The target was bacterial uracil-DNA glycosylase.

Target sequence: MNLEIHESWKPYLEAEFKKDYFKNLIAFVSKEYKDSKCFPPEEAIFNAFNYCHFNDVKVVIIGQDPYHDHGQANGLCFSVADGVKHPPSLVNIFKEIETDLSIPYPESGNLERWAKQGVLLLNATLTVRAHEAASHQKQGWETFTDAVIKAVSDNKEDVIFLLWGGGFAKRRLN

Starting binder sequence: VIKLPAPNPRRLAYRIMRRNYARYLEIFPIALREDFELSPGEEIGVMYRERGHLYLIHITKDGSERYRLD

This is the structural model for those sequences.
């Protein structure tokens, strides 16, 4: 499994790649992608990091897990690929944008445009088995995404975190 | 972790997110508006640093609280 991450993240995340939990996680995910249909496409798993470089991060959004239906997930939380029907959660978001900002409902559900402006759009778990929501939870992705949140929060002063998934808010209280 | 008095932590979270507004503001305000209903078991955290301290506003269907984490 080829998981490339932009060089700006390496000083903060290389230690995680060497840990046993991460090696076990990648073994699990590699087997899942071999034996079943999984999302997002393998090359898109780290898209959040490749569209939003460490030095550019202004906002971190943590969603739950990727969309689990064919053609939806593109490696950015809440985002769908160009031309894909907007899922209910994204429709609700875009309707609120239209109302709150008095701008037209966005045509594209592809949130690369947010990522390129400094929004790290990261799911709590970065992979999912087709049609089986939460199927890759508690395999180590949450430990990895906790480390990402910590790296950003420890090394940048002006970043705001919106934590939706994976119990991240609750763990911070403990 | 220190629980802080805050008369409307959810509205404070909304204002903090909006203060950082750019083309991506829309996703933050929606989940933090008072009229947006959270599902049972759903939780949202807004974590931010201000004057050197790390804060968390924790929002559930039952209410919201503001904490200082350090």
């Amino acid at each position: 499994m080829n998981l490339e991450i932009h060089e700006s993240w390496k000083p903060y995340l290389e230690a995680e790649f060497k840990k046993d939990y991460f090696k076990n996680l990648i073994a699990f995910v590699s087997k899942e992608y071999k034996d079943s249909k999984c999302f997002p496409p393998e090359e898109a798993i780290f898209n959040a990091f490749n569209y939003c470089h460490f030095n550019d991060v202004k906002v971190v959004i943590i969603g739950q897990d990727p969309y689990h239906d064919h053609g939806q997930a593109n490696g950015l939380c809440f985002s769908v690929a160009d031309g894909v029907k907007h899922p209910p959660s994204l429709v609700n978001i875009f309707k609120e944008i239209e109302t709150d900002l008095s701008i037209p409902y966005p045509e594209s559900g592809n949130l690369e445009r947010w990522a390129k402006q400094g929004v790290l759009l990261l799911n709590a778990t970065l992979t999912v088995r087709a049609h089986e929501a939460a199927s890759h939870q508690k395999q180590g992705w949450e430990t990895f995404t906790d480390a990402v949140i910590k790296a950003v929060s420890d090394n940048k002063e002006d970043v705001i975190f919106l934590l939706w998934g994976g119990g991240f808010a609750k763990r911070r209280l403990n | 972790v220190i629980k802080l008095p805050a008369p409307n932590p959810r509205r404070l979270a909304y204002r903090i997110m909006r203060r950082n507004y750019a083309r991506y503001l829309e996703i933050f305000p929606i989940a933090l508006r008072e009229d947006f209903e959270l599902s049972p078991g759903e939780e949202i955290g807004v974590m931010y640093r201000e004057r050197g301290h790390l804060y968390l506003i924790h929002i559930t269907k039952d209410g919201s609280e503001r904490y200082r984490l350090d």

All structures, and the effect of every edit, were inferred from computational predictions rather than measured.

## Round 1: Asn20Tyr

Asn20, in the binder's helix, only grazed target Ile160. Replacing it with tyrosine was favored by the calculation, and the variant became the baseline. Tyr20 packed against target Asp158, Val159 and Ile160, probably because its ring could cover a largely nonpolar patch that asparagine hardly reached. The pose also shifted, bringing binder Tyr24 onto target Lys58 and binder Val46 onto target Ile160, while some other contacts lapsed.

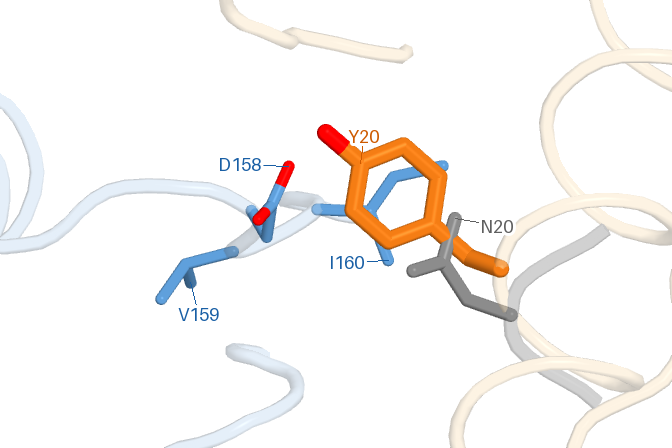
Asn20Tyr beside target Asp158, Val159 and Ile160, with the old side chain gray, the new one orange and target residues blue. Here and below, any dashes link polar atoms that lie close in one sampled model; the text counts only contacts that most of the models share.

## Round 2: Glu42Asp, Val46Ile, Met47Ile

Binder loop residue Glu42 hydrogen-bonded to target Trp164. In the binder's first strand, Val46 lay against target Ile160, and Met47 paired its backbone with target Phe161 while packing on that residue and Phe168. The combined edits were strongly disfavored, and the baseline was kept. No reliable pose emerged. Aspartate may have been too short for the hydrogen bond, or branched isoleucine a poor substitute for flexible methionine, but the effects could not be separated.

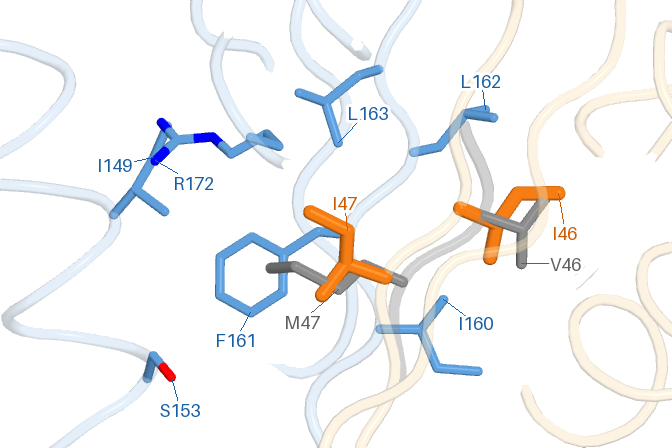
Met47Ile and Val46Ile near target Ile160, Phe161, Leu162 and Leu163.

## Round 3: Phe36Tyr, Glu43Trp, His58Leu

In the binder's loops, Phe36 brushed target Glu96, while Glu43 formed a backbone hydrogen bond with target Gly165 and packed on Gly166. His58, in the second strand, rested on target Ala169. Predicted affinity was lower, so the edits were dropped. Trp43 kept the backbone bond and extended to target Lys170, but Tyr36 had no stable partner and Leu58 only skimmed target Ala169 and Leu173. The added aromatic surface apparently did not offset looser contact elsewhere.

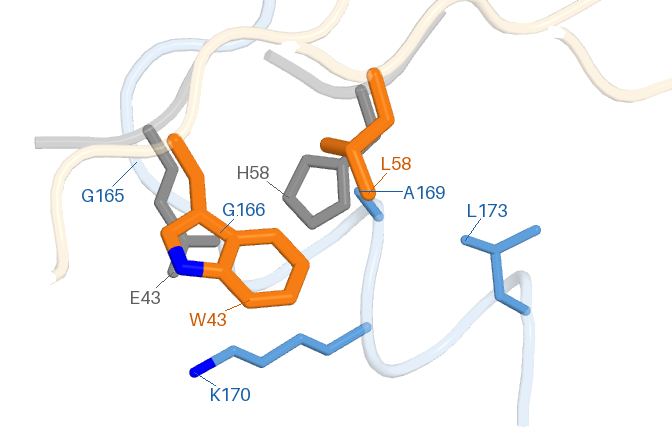
Glu43Trp and His58Leu with target Gly165, Gly166, Ala169, Lys170 and Leu173.

## Round 4: Ser39Tyr, Tyr48Met

Binder Ser39 sat in a loop with no lasting target contact, and Tyr48, in the first strand, lightly touched target Val159. The variant ranked worse and was set aside. Tyr39 also found no partner, whereas Met48 packed on target Ile160. Binder Tyr24 lost target Lys58, but other contacts formed nearby, leaving the result without a clear explanation.

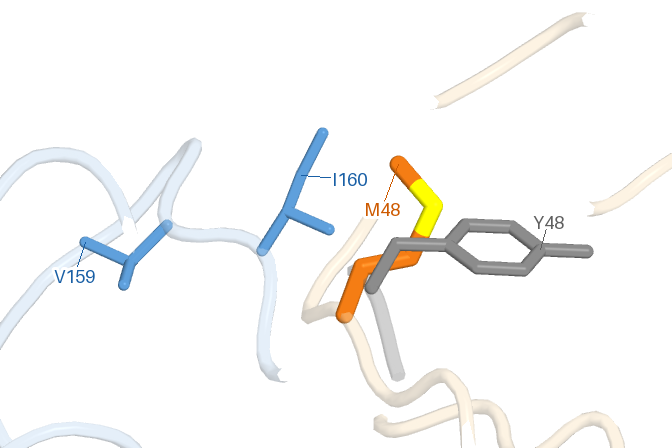
Tyr48Met beside target Val159 and Ile160.

## Round 5: Arg18Ser, Phe36Tyr, Ile44Leu

Binder Arg18, in the helix, and Phe36, in a loop, made marginal contact with target Asp100 and Glu96, respectively. Ile44, in the first strand, packed on target Trp164. This combination underperformed by a wide margin in silico and was not retained. Leu44 still met the tryptophan, but neither Ser18 nor Tyr36 engaged the target. Removing a positive charge near acidic Asp100 may have contributed, as may replacing a strand-favoring isoleucine.

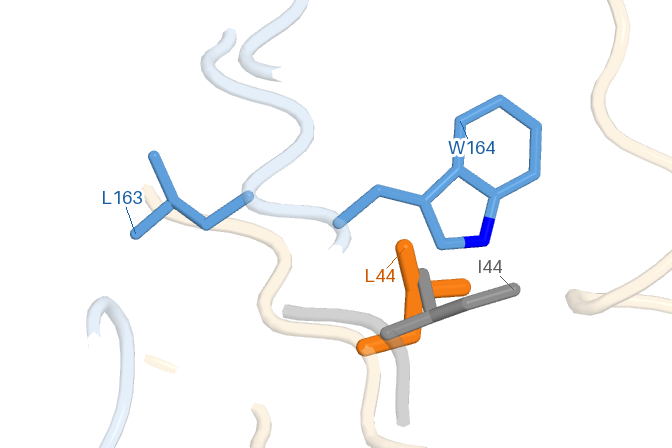
Ile44Leu with target Leu163 and Trp164.

## Round 6: Phe36Trp, Leu54Ser, Asp70Asn

Binder loop residue Phe36 grazed target Glu96, Leu54 in the second strand packed on target Ser153, and the C-terminal Asp70 had no consistent contact. The edits were expected to reduce affinity, and the baseline stood. None of the new side chains held onto the target. Binder Met47 also lost target Phe168, and binder Arg49 lost its hydrogen bond to the target Ser153 backbone, suggesting that the small serine at position 54 left this region less supported.

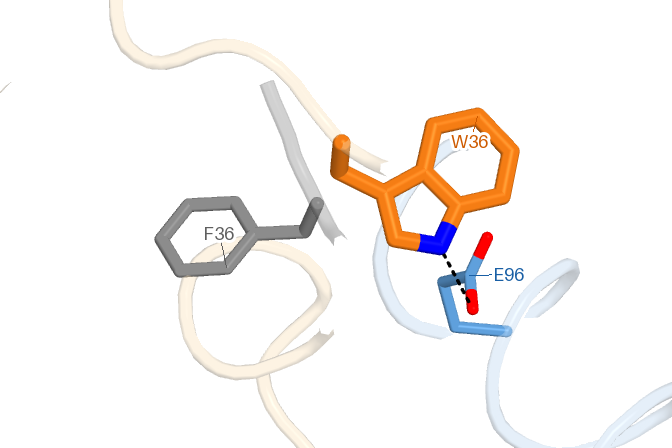
Phe36Trp near target Glu96, with the old binder laid onto the new pose.

## Round 7: Leu25Gly, Glu26Ala, Gly45Ala

In the loop after the binder's helix, Leu25 had no stable target contact and Glu26 hydrogen-bonded through its backbone to target Gln117. Gly45, in the first strand, paired with the backbone of target Leu163. Predicted affinity was much higher, and all these edits entered the baseline.

Ala45 preserved the pairing and added packing on Leu163. Its methyl group plausibly filled a small gap while making the strand less flexible. Gly25 and Ala26 made no steady contacts, although they may have let the loop settle differently, and binder Arg18 now packed on target Leu101. No edit could be credited alone.

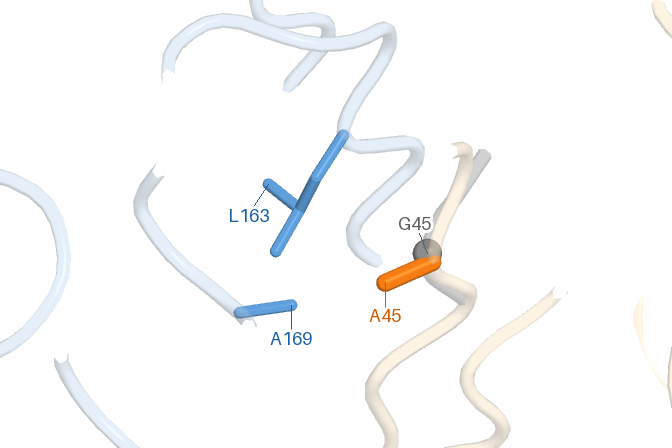
Gly45Ala with target Leu163 and Ala169.

## Round 8: Tyr14Pro, Met17Glu

Both positions lay in the binder's helix, where Tyr14 hydrogen-bonded to and packed on target Asp100, and Met17 contacted target Ile160 and Leu162. The calculation strongly disfavored the pair, which was discarded. The binder no longer had a dependable pose. Proline lacks tyrosine's hydroxyl and tends to disrupt helices, while glutamate would put a charge against hydrophobic side chains, so either edit could have been responsible.

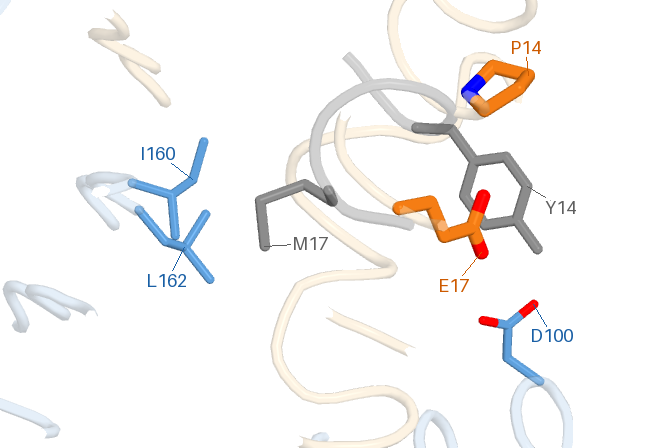
Met17Glu and Tyr14Pro with target Asp100, Ile160 and Leu162, the variant laid onto the earlier design's pose.

## Round 9: Tyr21Val, Ile27Ala

Binder Tyr21, in the helix, packed on target Leu101, and Ile27, in the following loop, lay against target Lys58 and Gln117. The variant outperformed the baseline in silico and replaced it. Val21 maintained the Leu101 contact, whereas Ala27 only brushed target Trp114 and Gln117. Elsewhere, binder Arg33, Glu43 and Leu56 gained packing on target Thr99, Gly166 and Phe168, respectively. Together, the smaller side chains may have allowed the rest of the binder to seat better.

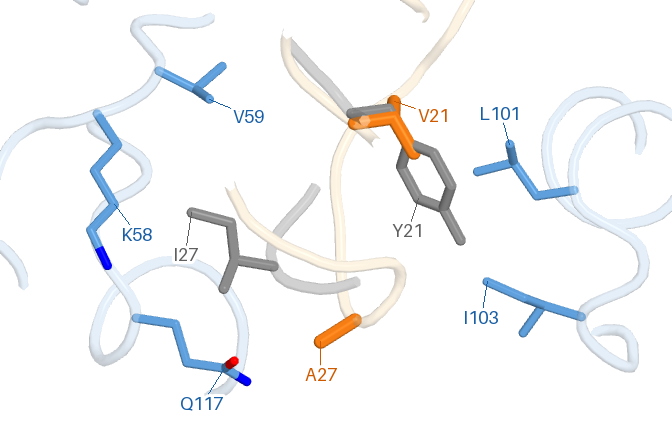
Ile27Ala and Tyr21Val among target Lys58, Val59, Leu101, Ile103 and Gln117.

## Round 10: Ala27Asn

Binder loop residue Ala27 made only light contact with target Trp114 and Gln117. Asparagine ranked worse, so alanine stayed. Asn27 formed a hydrogen bond to Gln117, but binder Ile30 lost target Ile97 and binder Glu43 lost target Gly166. The new bond probably did not repay the cost of accommodating a larger, polar group.

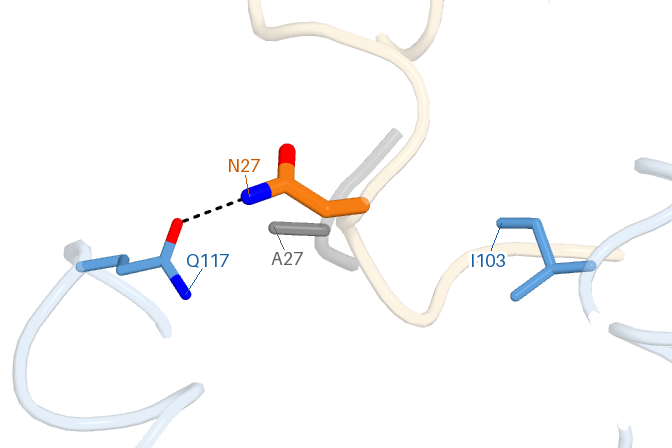
Ala27Asn beside target Ile103 and Gln117.

## Round 11: Tyr24Val, Ile30Val, Val46Ile

Tyr24, in the binder's helix, packed on target Lys58 and hydrogen-bonded to the backbone of target Asp158. Loop residue Ile30 contacted target Ile93, Ile97 and Trp114, and Val46 in the first strand met target Ile160. The edits were expected to reduce affinity sharply and were not kept. Val24 could not supply the hydrogen bond, Val30 retained only Ile93, and Ile46 made merely glancing contacts. Each substitution loosened its own site, so the penalty may have been shared.

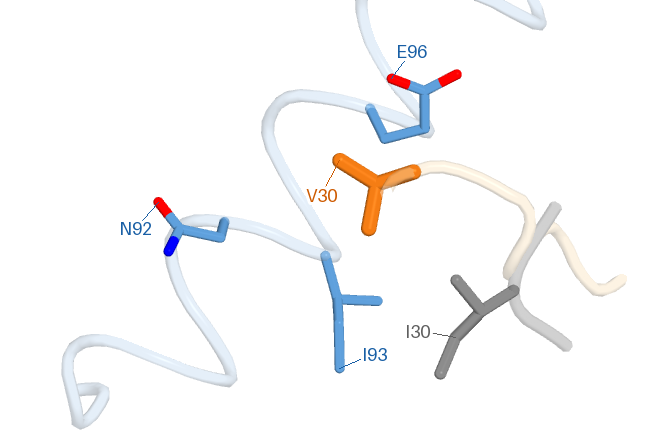
Ile30Val near target Asn92, Ile93 and Glu96, with the old binder laid onto the new pose.

## Round 12: Ala26Leu

Ala26, in the loop after the binder's helix, grazed target Ile103. With leucine, predicted affinity was lower, and the baseline was unchanged. Leu26 packed on target Gln117, but binder Val21, Arg23 and Ile30 lost packing on target Leu101, Asp158 and Ile97, respectively. As in round 10, added bulk in this loop seemed to gain a local contact at the expense of its neighbors.

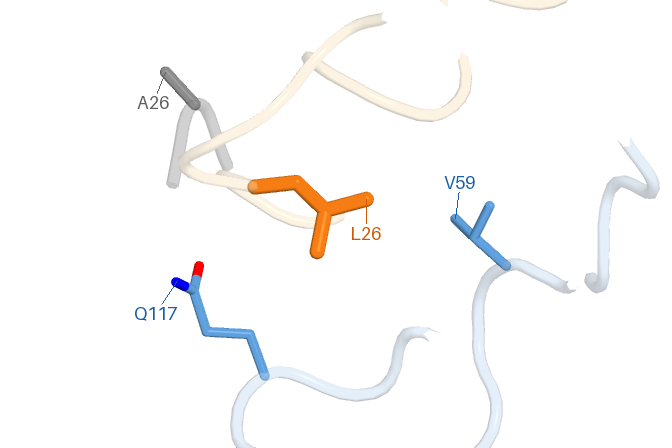
Ala26Leu with target Val59 and Gln117, the old binder laid onto the new pose.

## Round 13: Pro29Ala

Binder loop residue Pro29 lightly touched target Ile97 and Leu101. Alanine ranked far worse, and proline was retained. Ala29 made similarly faint contacts, yet binder Ile30 lost target Ile97, binder Leu32 lost target Trp164, and binder Arg33 lost its backbone hydrogen bond to target Glu96. Proline's rigid ring probably mattered by shaping the loop and positioning the residues after it.

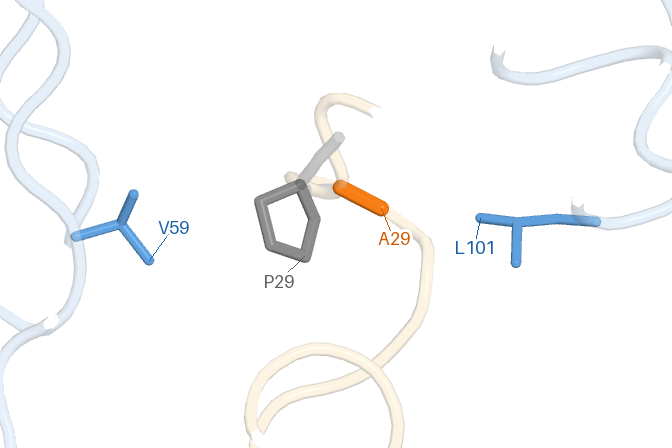
Pro29Ala near target Val59 and Leu101.

## Round 14: Arg49Glu, Tyr67Phe

Arg49, in the binder's first strand, hydrogen-bonded to the backbone of target Ser153 and packed on target Glu157. Tyr67, in the third strand, contacted target Leu173. The pair underperformed badly in silico and was dropped. No pose was predicted with confidence. Charge reversal was the likelier cause, since glutamate cannot donate that hydrogen bond and would face target Asp154, Glu157 and Asp158, although Tyr67Phe was not tested separately.

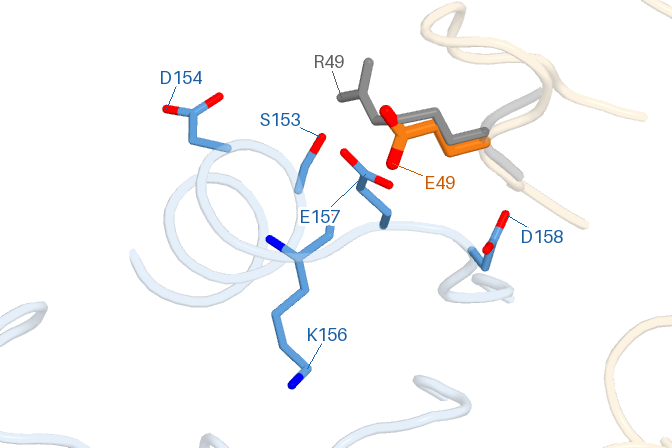
Arg49Glu with target Ser153, Asp154, Lys156, Glu157 and Asp158.

## Round 15: Glu42Met, Leu54Glu

Binder loop residue Glu42 both hydrogen-bonded to and packed on target Trp164, while Leu54 in the second strand rested on target Ser153. The calculation disfavored the edits, leaving the baseline in place. Met42 kept the packing without the hydrogen bond, and Glu54 exchanged packing for a hydrogen bond to Ser153. That bond may not have compensated for the lost interactions or for adding negative charge near an acidic target segment.

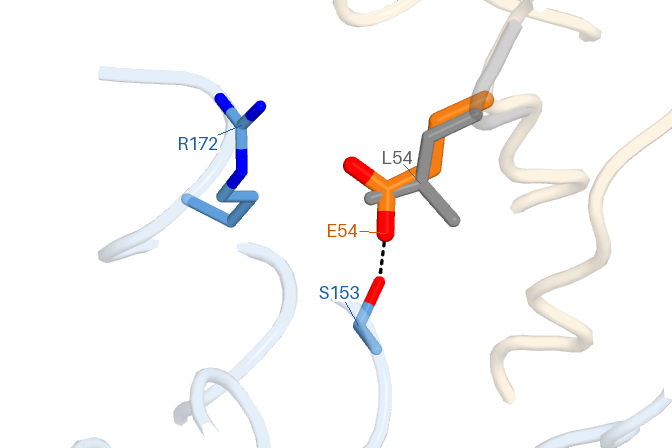
Leu54Glu with target Ser153 and Arg172.

## Round 16: Tyr20Trp

Tyr20, in the binder's helix, covered target Asp158, Val159 and Ile160. Tryptophan was expected to reduce affinity and was not adopted. Trp20 kept those contacts and added a hydrogen bond to the backbone of target Lys58. However, binder Arg23 lost its packing on Asp158 and binder Tyr24 lost its hydrogen bond to that residue, suggesting that the larger ring displaced the next helical turn.

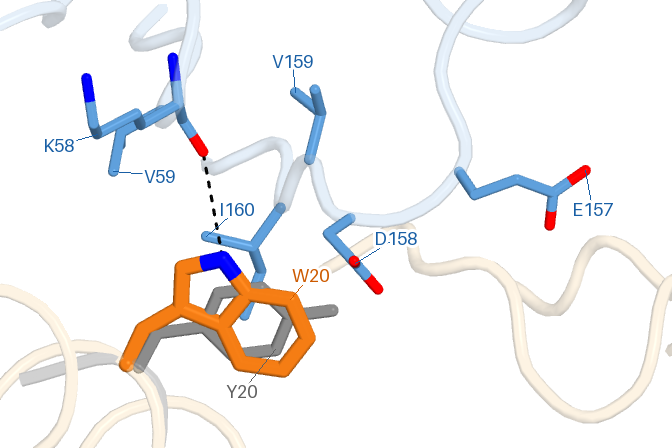
Tyr20Trp with target Lys58, Asp158, Val159 and Ile160.

## Round 17: Phe28Trp, Glu43Ile

In the binder's loops, Phe28 packed against target Val59, Gln117 and Val119, while Glu43 bonded to the backbone of target Gly165 and lay on Gly166. Predicted affinity was much lower, and neither edit was carried forward. The placement of the binder became uncertain. Tryptophan may have overfilled the site that held phenylalanine, or branched isoleucine may have strained the backbone at position 43.

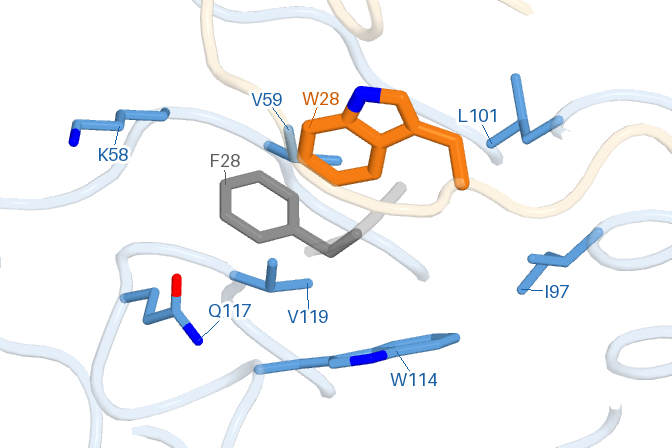
Phe28Trp among target Val59, Trp114, Gln117 and Val119, with the variant laid onto the earlier design's pose.

## Round 18: Leu32Tyr, Ala45Pro, Met47Phe

Binder loop residue Leu32 packed on target Trp164. In the first strand, Ala45 and Met47 paired with the backbones of target Leu163 and Phe161, respectively, and Met47 also reached target Phe168. The variant ranked far worse and was discarded. It yielded no credible pose. Proline has no backbone amide hydrogen and would be expected to disrupt strand pairing, though crowding by either new aromatic ring could also have contributed.

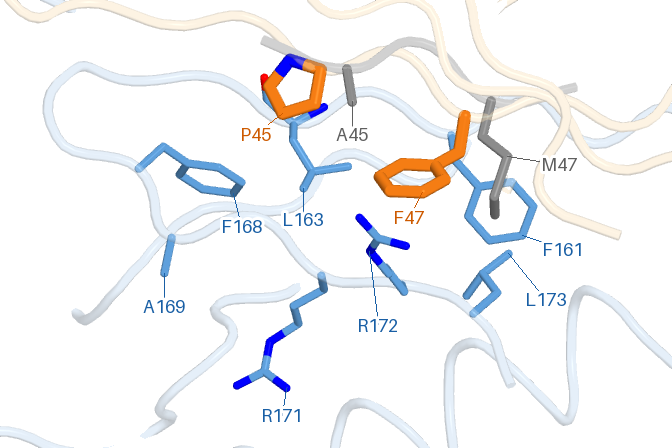
Met47Phe and Ala45Pro with target Phe161, Leu163, Phe168 and Ala169.

## The final design and the target's preferences

The best design came from round 9 and carried Asn20Tyr, Tyr21Val, Leu25Gly, Glu26Ala, Ile27Ala and Gly45Ala. It ranked far better than the starting binder, and its interface was predicted with confidence.

Final binder sequence: VIKLPAPNPRRLAYRIMRRYVARYGAAFPIALREDFELSPGEEIAVMYRERGHLYLIHITKDGSERYRLD

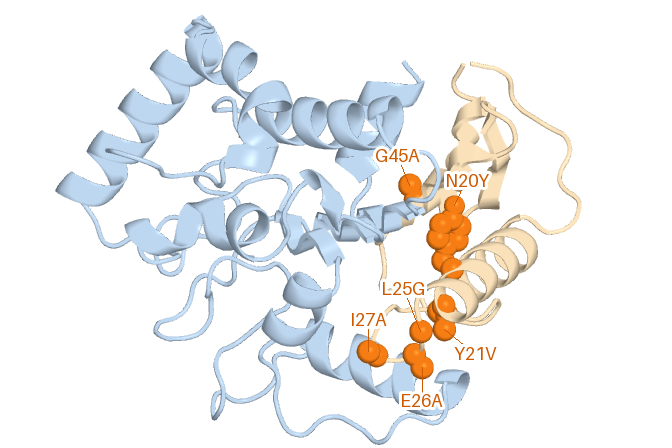
The final complex, with the target pale blue, the binder pale orange and side chains that differ from the start shown as orange spheres.

The predictions favored a binder strand paired along target Phe161 to Gly165, through the backbones of binder Glu43, Ala45 and Met47. Alanine at position 45 and flexible methionine at 47 suited this pairing, with Val46 against target Ile160. Binder Leu32, Glu42 and Ile44 surrounded target Trp164, and Leu54 rested on target Ser153.

Hydrophobic side chains of the appropriate size carried much of the remaining interface: binder Met17 and Tyr20 over target Ile160, Val21 on target Leu101, Phe28 against target Val59 and Val119, and Ile30 against target Ile93, Ile97 and Trp114. At position 20, tyrosine was preferred to both asparagine and tryptophan. Small residues at binder positions 25 to 27 and proline at 29 appeared to keep the loop well seated.

The acidic parts of the target were matched by hydrogen-bond donors and positive charges. Binder Tyr14 and Arg18 met target Asp100, Arg33 met target Glu96, Arg23 and Tyr24 met target Asp158, and Arg49 lay beside target Glu157.

The calculations disfavored enlarging binder positions 26 or 27, even when a new contact formed, and replacing Pro29 with alanine. With less certainty, because the edits came in combination, they also argued against proline in the helix or pairing strand, shortening Ile30, enlarging Phe28, and placing negative charge against the target's hydrophobic or acidic patches.